# Shaping a nanobody against a NIPSNAP domain

The starting design is a nanobody modelled against a NIPSNAP domain-containing protein from Thermobacillus, its three CDR loops resting on a surface of helix, strand and loop.

Target: MFICFAEYRIAEENRERYLELMARLRPSYPMVYLYEGTDQPGLFVEVWEAGTREEAERLRAMRLAPDSPWNPVNRLASGTVRMWMFHSV

Starting binder: EVQLQASGGGLVQAGGSLRLSCAASGSIRYVDSMAWYRQSPGKERELVAKSSILYTDYADSVKGRFTISNDAAKNTVDLQMNSLKPEDTAVYYCNADVKLRGAPIGTLYEVWGQGTQVTVSS

Computed backbone of the complex, before any changes:
Amino acid sequence: MFICFAEYRIAEENRERYLELMARLRPSYPMVYLYEGTDQPGLFVEVWEAGTREEAERLRAMRLAPDSPWNPVNRLASGTVRMWMFHSV
Amino acid sequence: EVQLQASGGGLVQAGGSLRLSCAASGSIRYVDSMAWYRQSPGKERELVAKSSILYTDYADSVKGRFTISNDAAKNTVDLQMNSLKPEDTAVYYCNADVKLRGAPIGTLYEVWGQGTQVTVSS
């Protein structure tokens, strides 16, 4: 089992726009789980679940592609959005 | 419990068409992928077509002739098989990877349907 993990900050002035965008995107991406830091407001974590390494690699590539439907999320984030892949132990 | 129900097989002359359908039922949060596999006598089961949420994959031998499509609202997948050849004769199996309601993150459940015979006569 695999996951892709992304972590980024959303400035407070962009929070409403970010949450509206995520509400529009997430129905098409049921494998995505979204979290905010309990003690770190504005810090968001995306967890993308995948059944295989190949699927995880394809999800990561799509999420970070220049033409990704998720690119508007990247533009709202502080800094560059990166994504790491992890497997269950 | 998750179950797959497949239908649509039969006998057809070469050059003809068939449409297979597969429906997933049960306590499903979402379907990650649905696929069709086939197995001819004396051969290993092989992937024919797979529809994931983001991607569609086809075996080289069926590209341009077969089309997989899904209806996520109904948890169904169809395989439209055109320009059928005798070498397409096989038992066709529906397969799915599903997220069960309540399952831990990173846990997908694989399920197989019963086979349906497709026979293409010369």

Numbering runs sequentially along each chain, without an antibody scheme. CDR1 lies against target P30, M31, Y33 and E49. CDR2 reaches from the target's Y29–M31 loop to the helix bearing R58, L59 and M62, while CDR3 meets target M1, Y33 and E49. All structures and binding changes here are computed, not measured.

Substitutions always refer to the binder, and each variant is built on and compared with the best design so far.

## The helix and the neighboring strands

Q: Binder L54, in CDR2, rests against target Y29, L59 and M62. Is it correct to say that L54I is predicted to outperform the starting design?

A: Correct, and it is carried forward. I54 keeps those partners and adds target R58, while binder L108 picks up target A50. Isoleucine's branching probably suits this largely hydrophobic patch.

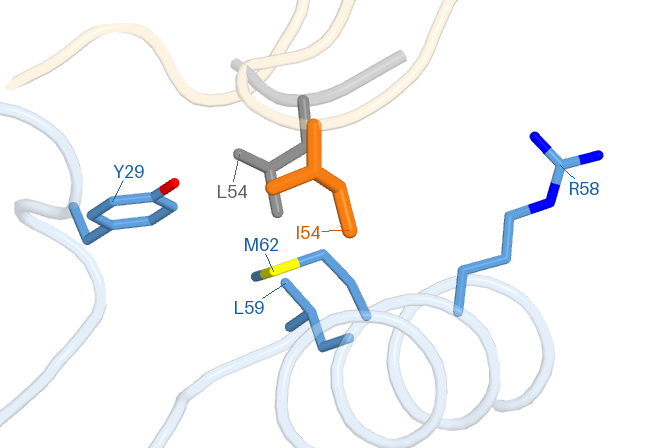
L54I beside target Y29, R58, L59 and M62, with the old side chain gray, the new one orange and target residues blue. Dashes in these pictures mark polar contacts in a single prediction; some don't hold up in repeat predictions, and the text doesn't count them.

Q: Binder D57 forms a salt bridge with target R58, close to the like-charged target E54. The backbone of binder G106, in CDR3, hydrogen-bonds to target E49. Does D57F+G106K strengthen or weaken the modelled complex?

A: It weakens it greatly, leaving no reliable placement for the binder. Losing the salt bridge or crowding the backbone contact could each be responsible.

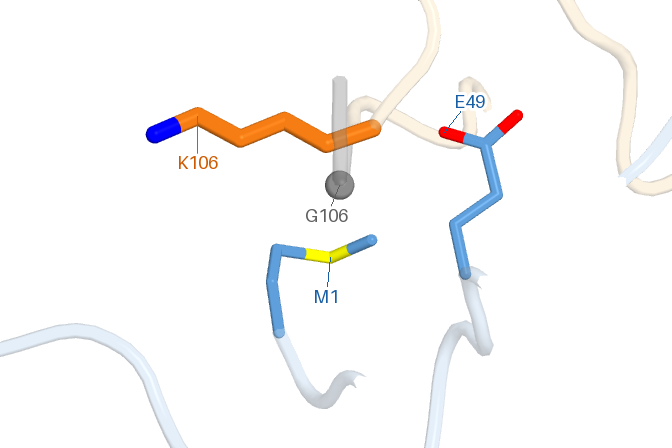
G106K laid onto the earlier design's pose, near target M1 and E49.

Q: Binder D97, in CDR3, holds its negative charge near target E55. Is D97E deleterious to predicted binding?

A: No, it is about neutral, and D97 stays. Glutamate is longer but still acidic, so the likely repulsion remains.

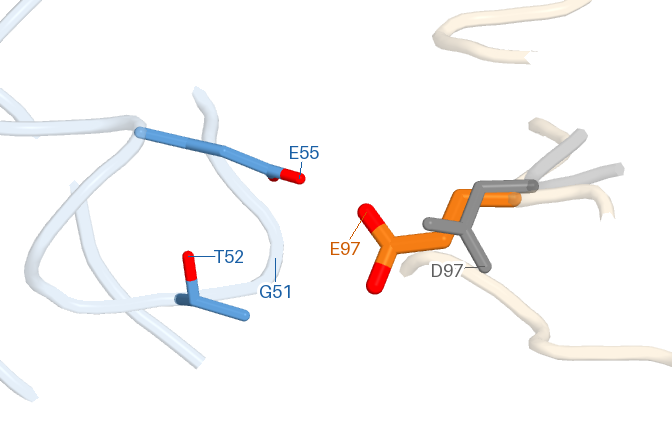
D97E near target G51, T52 and E55.

Q: Binder R29, in CDR1, hydrogen-bonds to target Y33 and the backbone of target P30. Is the R29L variant predicted to bind more tightly than the best design so far?

A: No, predicted binding is weaker. L29 finds no lasting partner, although binder Y30 gains packing against target E49. Leucine cannot donate arginine's side-chain hydrogen bonds, which probably explains the loss.

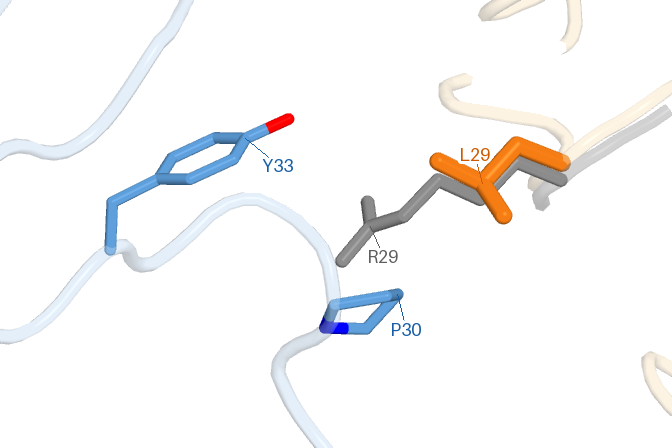
R29L near target P30 and Y33.

## The CDR3 and CDR2 contacts

Q: Binder T107 only grazes target M1 and E49, while binder L108 lies against target M1 and A50. Does T107K+L108F help or hurt?

A: It helps predicted binding, and both substitutions are kept. K107 leans on target M1, and F108 covers target E49, A50 and G51. Binder R29 also gains a salt bridge to target E49, and binder D97 is no longer close to target E55. Fuller packing plausibly contributes, but this variant cannot divide the credit.

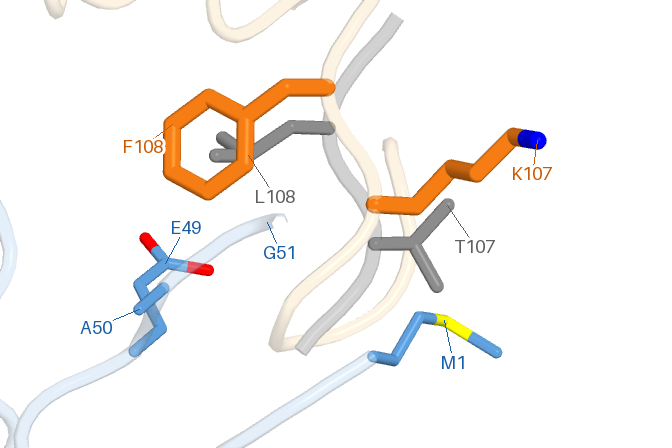
T107K+L108F with target M1, E49, A50 and G51.

Q: Binder I54 touches target Y29, R58, L59 and M62. Binder Y55 now rests on target E55 and R58, hydrogen-bonding to the glutamate. Is it correct that I54V+Y55D outperforms the best design so far?

A: Incorrect; it is predicted to underperform badly. V54 reaches only target L59 and M62, and D55 forms a salt bridge with target R58. Binder K50 loses its salt bridge to target E55, and binder K107 leaves target M1. The new charge pair apparently cannot offset these losses.

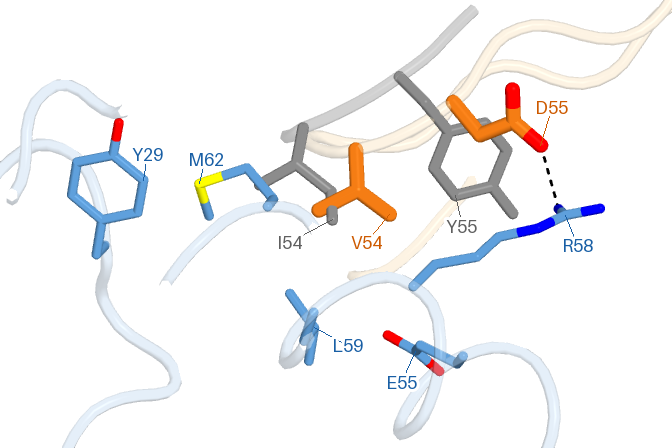
I54V+Y55D with target Y29, E55, R58, L59 and M62.

Q: Binder I53, in CDR2, sits against target P30 and M31. Binder K99, in CDR3, lies along target E49 and forms a salt bridge with it. Does I53G+K99R strengthen or weaken the complex?

A: It weakens the predicted complex sharply, and no dependable pose emerges. Glycine removes a hydrophobic side chain, while arginine keeps the charge but changes its shape. Either might be the cause.

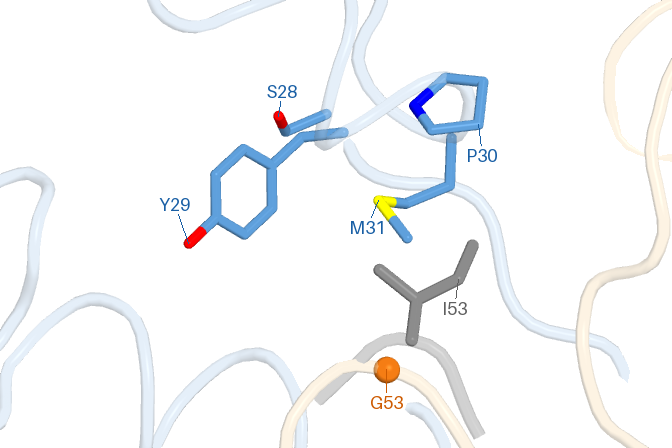
I53G laid onto the earlier design's pose, near target S28, Y29, P30 and M31.

## CDR3 against the target's sheet

Q: Binder G106 meets target E49 through a backbone hydrogen bond. Is G106Y deleterious?

A: Yes, severely so in the prediction, and the binder cannot be placed with confidence. Glycine lets a backbone approach closely, and there may be no room for a ring.

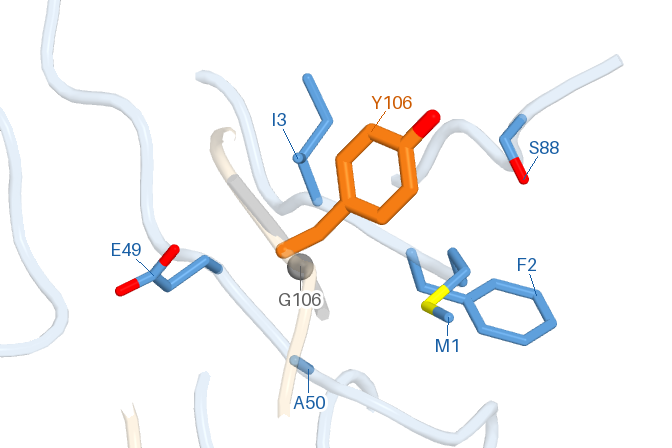
G106Y with target M1, F2, I3, E49, A50 and S88.

Q: G106W puts tryptophan at that same backbone contact with target E49. Does this variant bind more tightly than the best design so far?

A: No, predicted binding is far weaker, again without a trustworthy pose. An even larger side chain presumably meets the same obstacle.

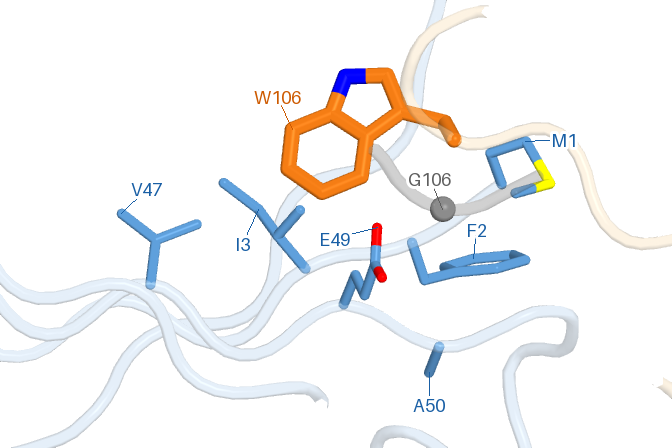
G106W with target M1, F2, I3, V47, E49 and A50.

Q: G106F offers a ring with no polar group in place of the glycine beside target E49. Does it help or hurt?

A: It hurts predicted binding greatly, and the pose is again uncertain. Since polar and nonpolar rings fare alike, bulk or the loss of glycine's backbone freedom is the likely problem. Small replacements remain untested.

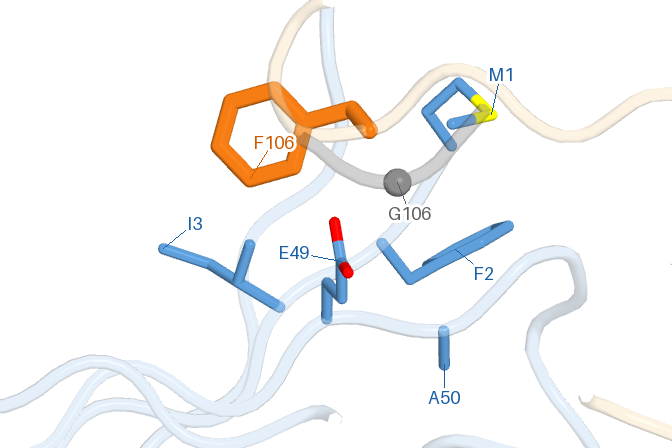
G106F with target M1, F2, I3, E49 and A50.

Q: Binder I105 packs against target Y33. Is it correct that I105E outperforms the best design so far?

A: Incorrect; it falls far behind in the prediction. E105 hydrogen-bonds to target Y35 but gives up Y33, and binder K107 loses target M1. Trading hydrophobic contact for an acid near target E49 is probably costly.

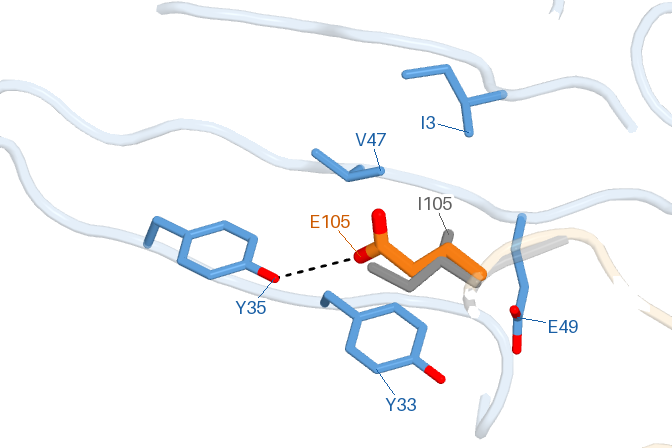
I105E with target I3, Y33, Y35, V47 and E49.

Q: Binder F108 covers target E49, A50 and G51. Does F108N strengthen or weaken the complex?

A: It weakens the modelled complex considerably. N108 merely brushes target G51, suggesting that this stretch needs a broad nonpolar side chain.

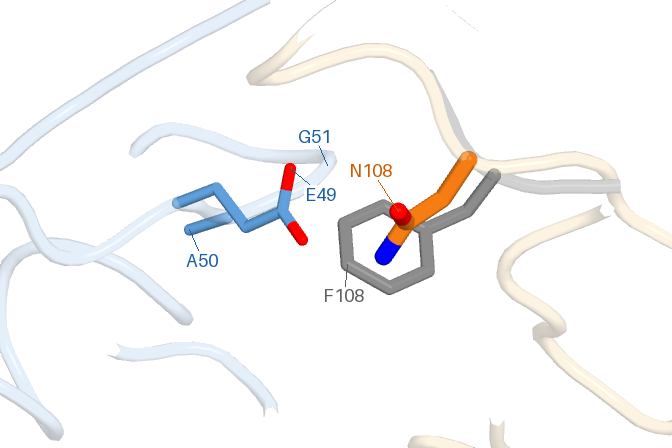
F108N with target E49, A50 and G51.

## Around target E55

Q: Binder K50, in CDR2, forms a salt bridge with target E55. Is K50A deleterious?

A: Yes, strongly deleterious to predicted binding. Binder A50 makes no stable contact. Binder I54 loses target Y29, and binder Y55 stops packing on target E55, though it gains a hydrogen bond to target R58. The salt bridge probably helps seat the whole loop.

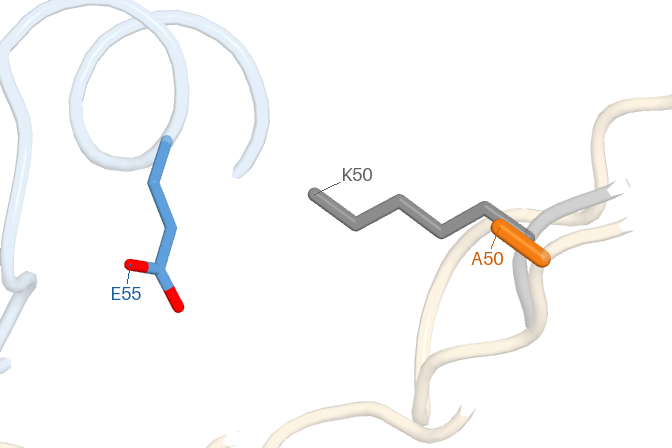
K50A near target E55.

Q: Binder D32, in CDR1, places a negative charge close to target E55. Does the D32N variant bind more tightly than the best design so far?

A: Yes, it is predicted to, and it is carried forward. N32 hydrogen-bonds to target E55, so a similarly sized amide appears to turn repulsion into attraction. The gain comes even though binder Y55 loses its contacts with that glutamate and binder D97 is near it again.

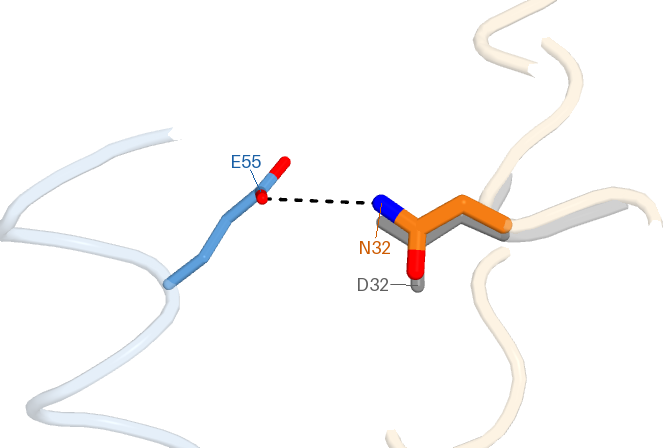
D32N near target E55.

## Either side of binder G106

Q: Binder K107 rests against target M1. Does K107L help or hurt?

A: Neither, as predicted binding is about the same, and K107 stays. L107 also lies against target M1, so the hydrocarbon part of the side chain probably matters more than its charge.

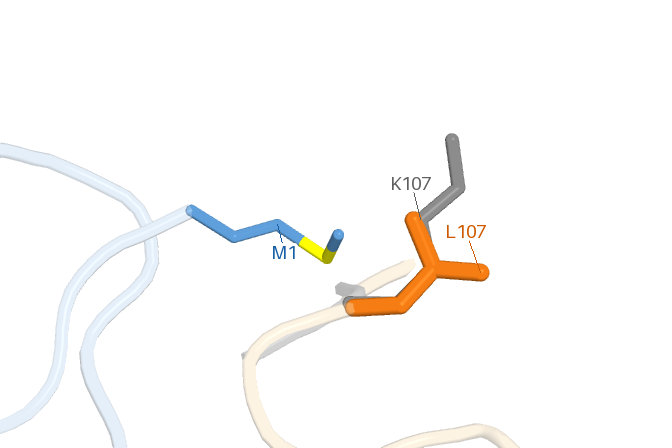
K107L beside target M1.

Q: Binder I105 still sits on target Y33. Is it correct that I105K outperforms the best design so far?

A: Incorrect; it is predicted to underperform, though less severely than I105E. K105 packs against target Y33 and V47 and hydrogen-bonds to target Y35, but binder K99 loses its packing on target E49. The contacts do not fully explain the drop, although both charged replacements suggest a preference for a hydrophobic residue.

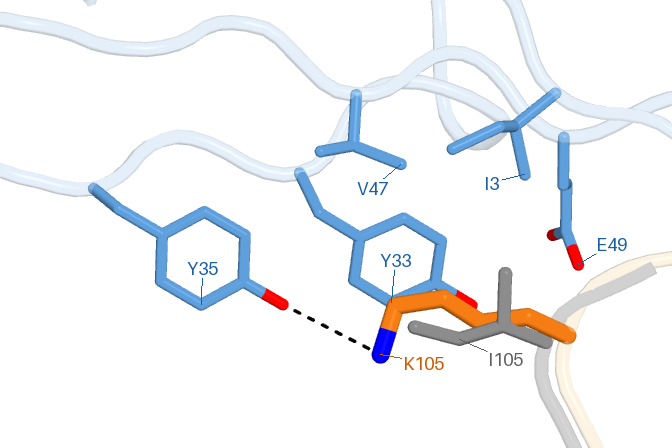
I105K with target I3, Y33, Y35, V47 and E49.

## The assembled interface

The best design overall carries D32N+L54I+T107K+L108F. It has a confidently modelled interface and is predicted to bind far better than the starting design.

Final binder: EVQLQASGGGLVQAGGSLRLSCAASGSIRYVNSMAWYRQSPGKERELVAKSSIIYTDYADSVKGRFTISNDAAKNTVDLQMNSLKPEDTAVYYCNADVKLRGAPIGKFYEVWGQGTQVTVSS

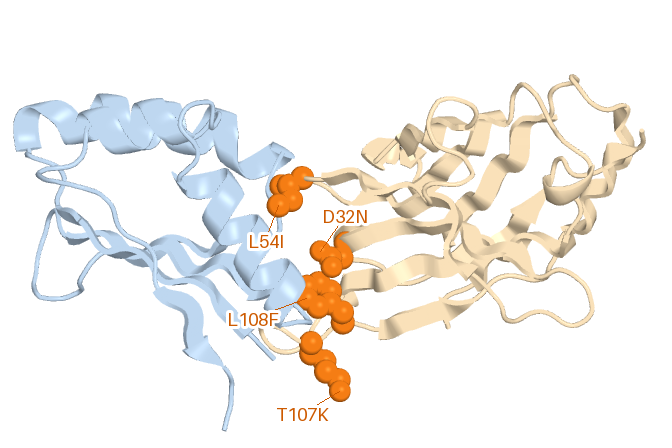
The whole final complex, with the target pale blue, the binder pale orange and side chains that differ from the start as orange spheres.

## What this target wants

Around target E49, the predictions favor glycine at binder 106 for a close backbone hydrogen bond, flanked by hydrophobic I105 on target Y33 and aromatic F108 over target E49–G51. Binder 107 accepts lysine or leucine against target M1. Binder R29 supplies hydrogen bonds to target P30 and Y33 and a salt bridge to E49.

At target E55, they favor a positive charge at binder 50 and a neutral hydrogen-bond donor at binder 32. Isoleucine is preferred over leucine at binder 54, against target Y29, R58, L59 and M62. Binder I53, Y55, D57 and K99 also make contacts worth preserving, though they were changed only in pairs, and binder Y30 was never varied.

The predictions argue against bulk at binder 106, charge at 105, a small polar residue at 108, and removing the charged side chains at 29 or 50. An added hydrogen bond or salt bridge is not expected to help when it costs existing packing.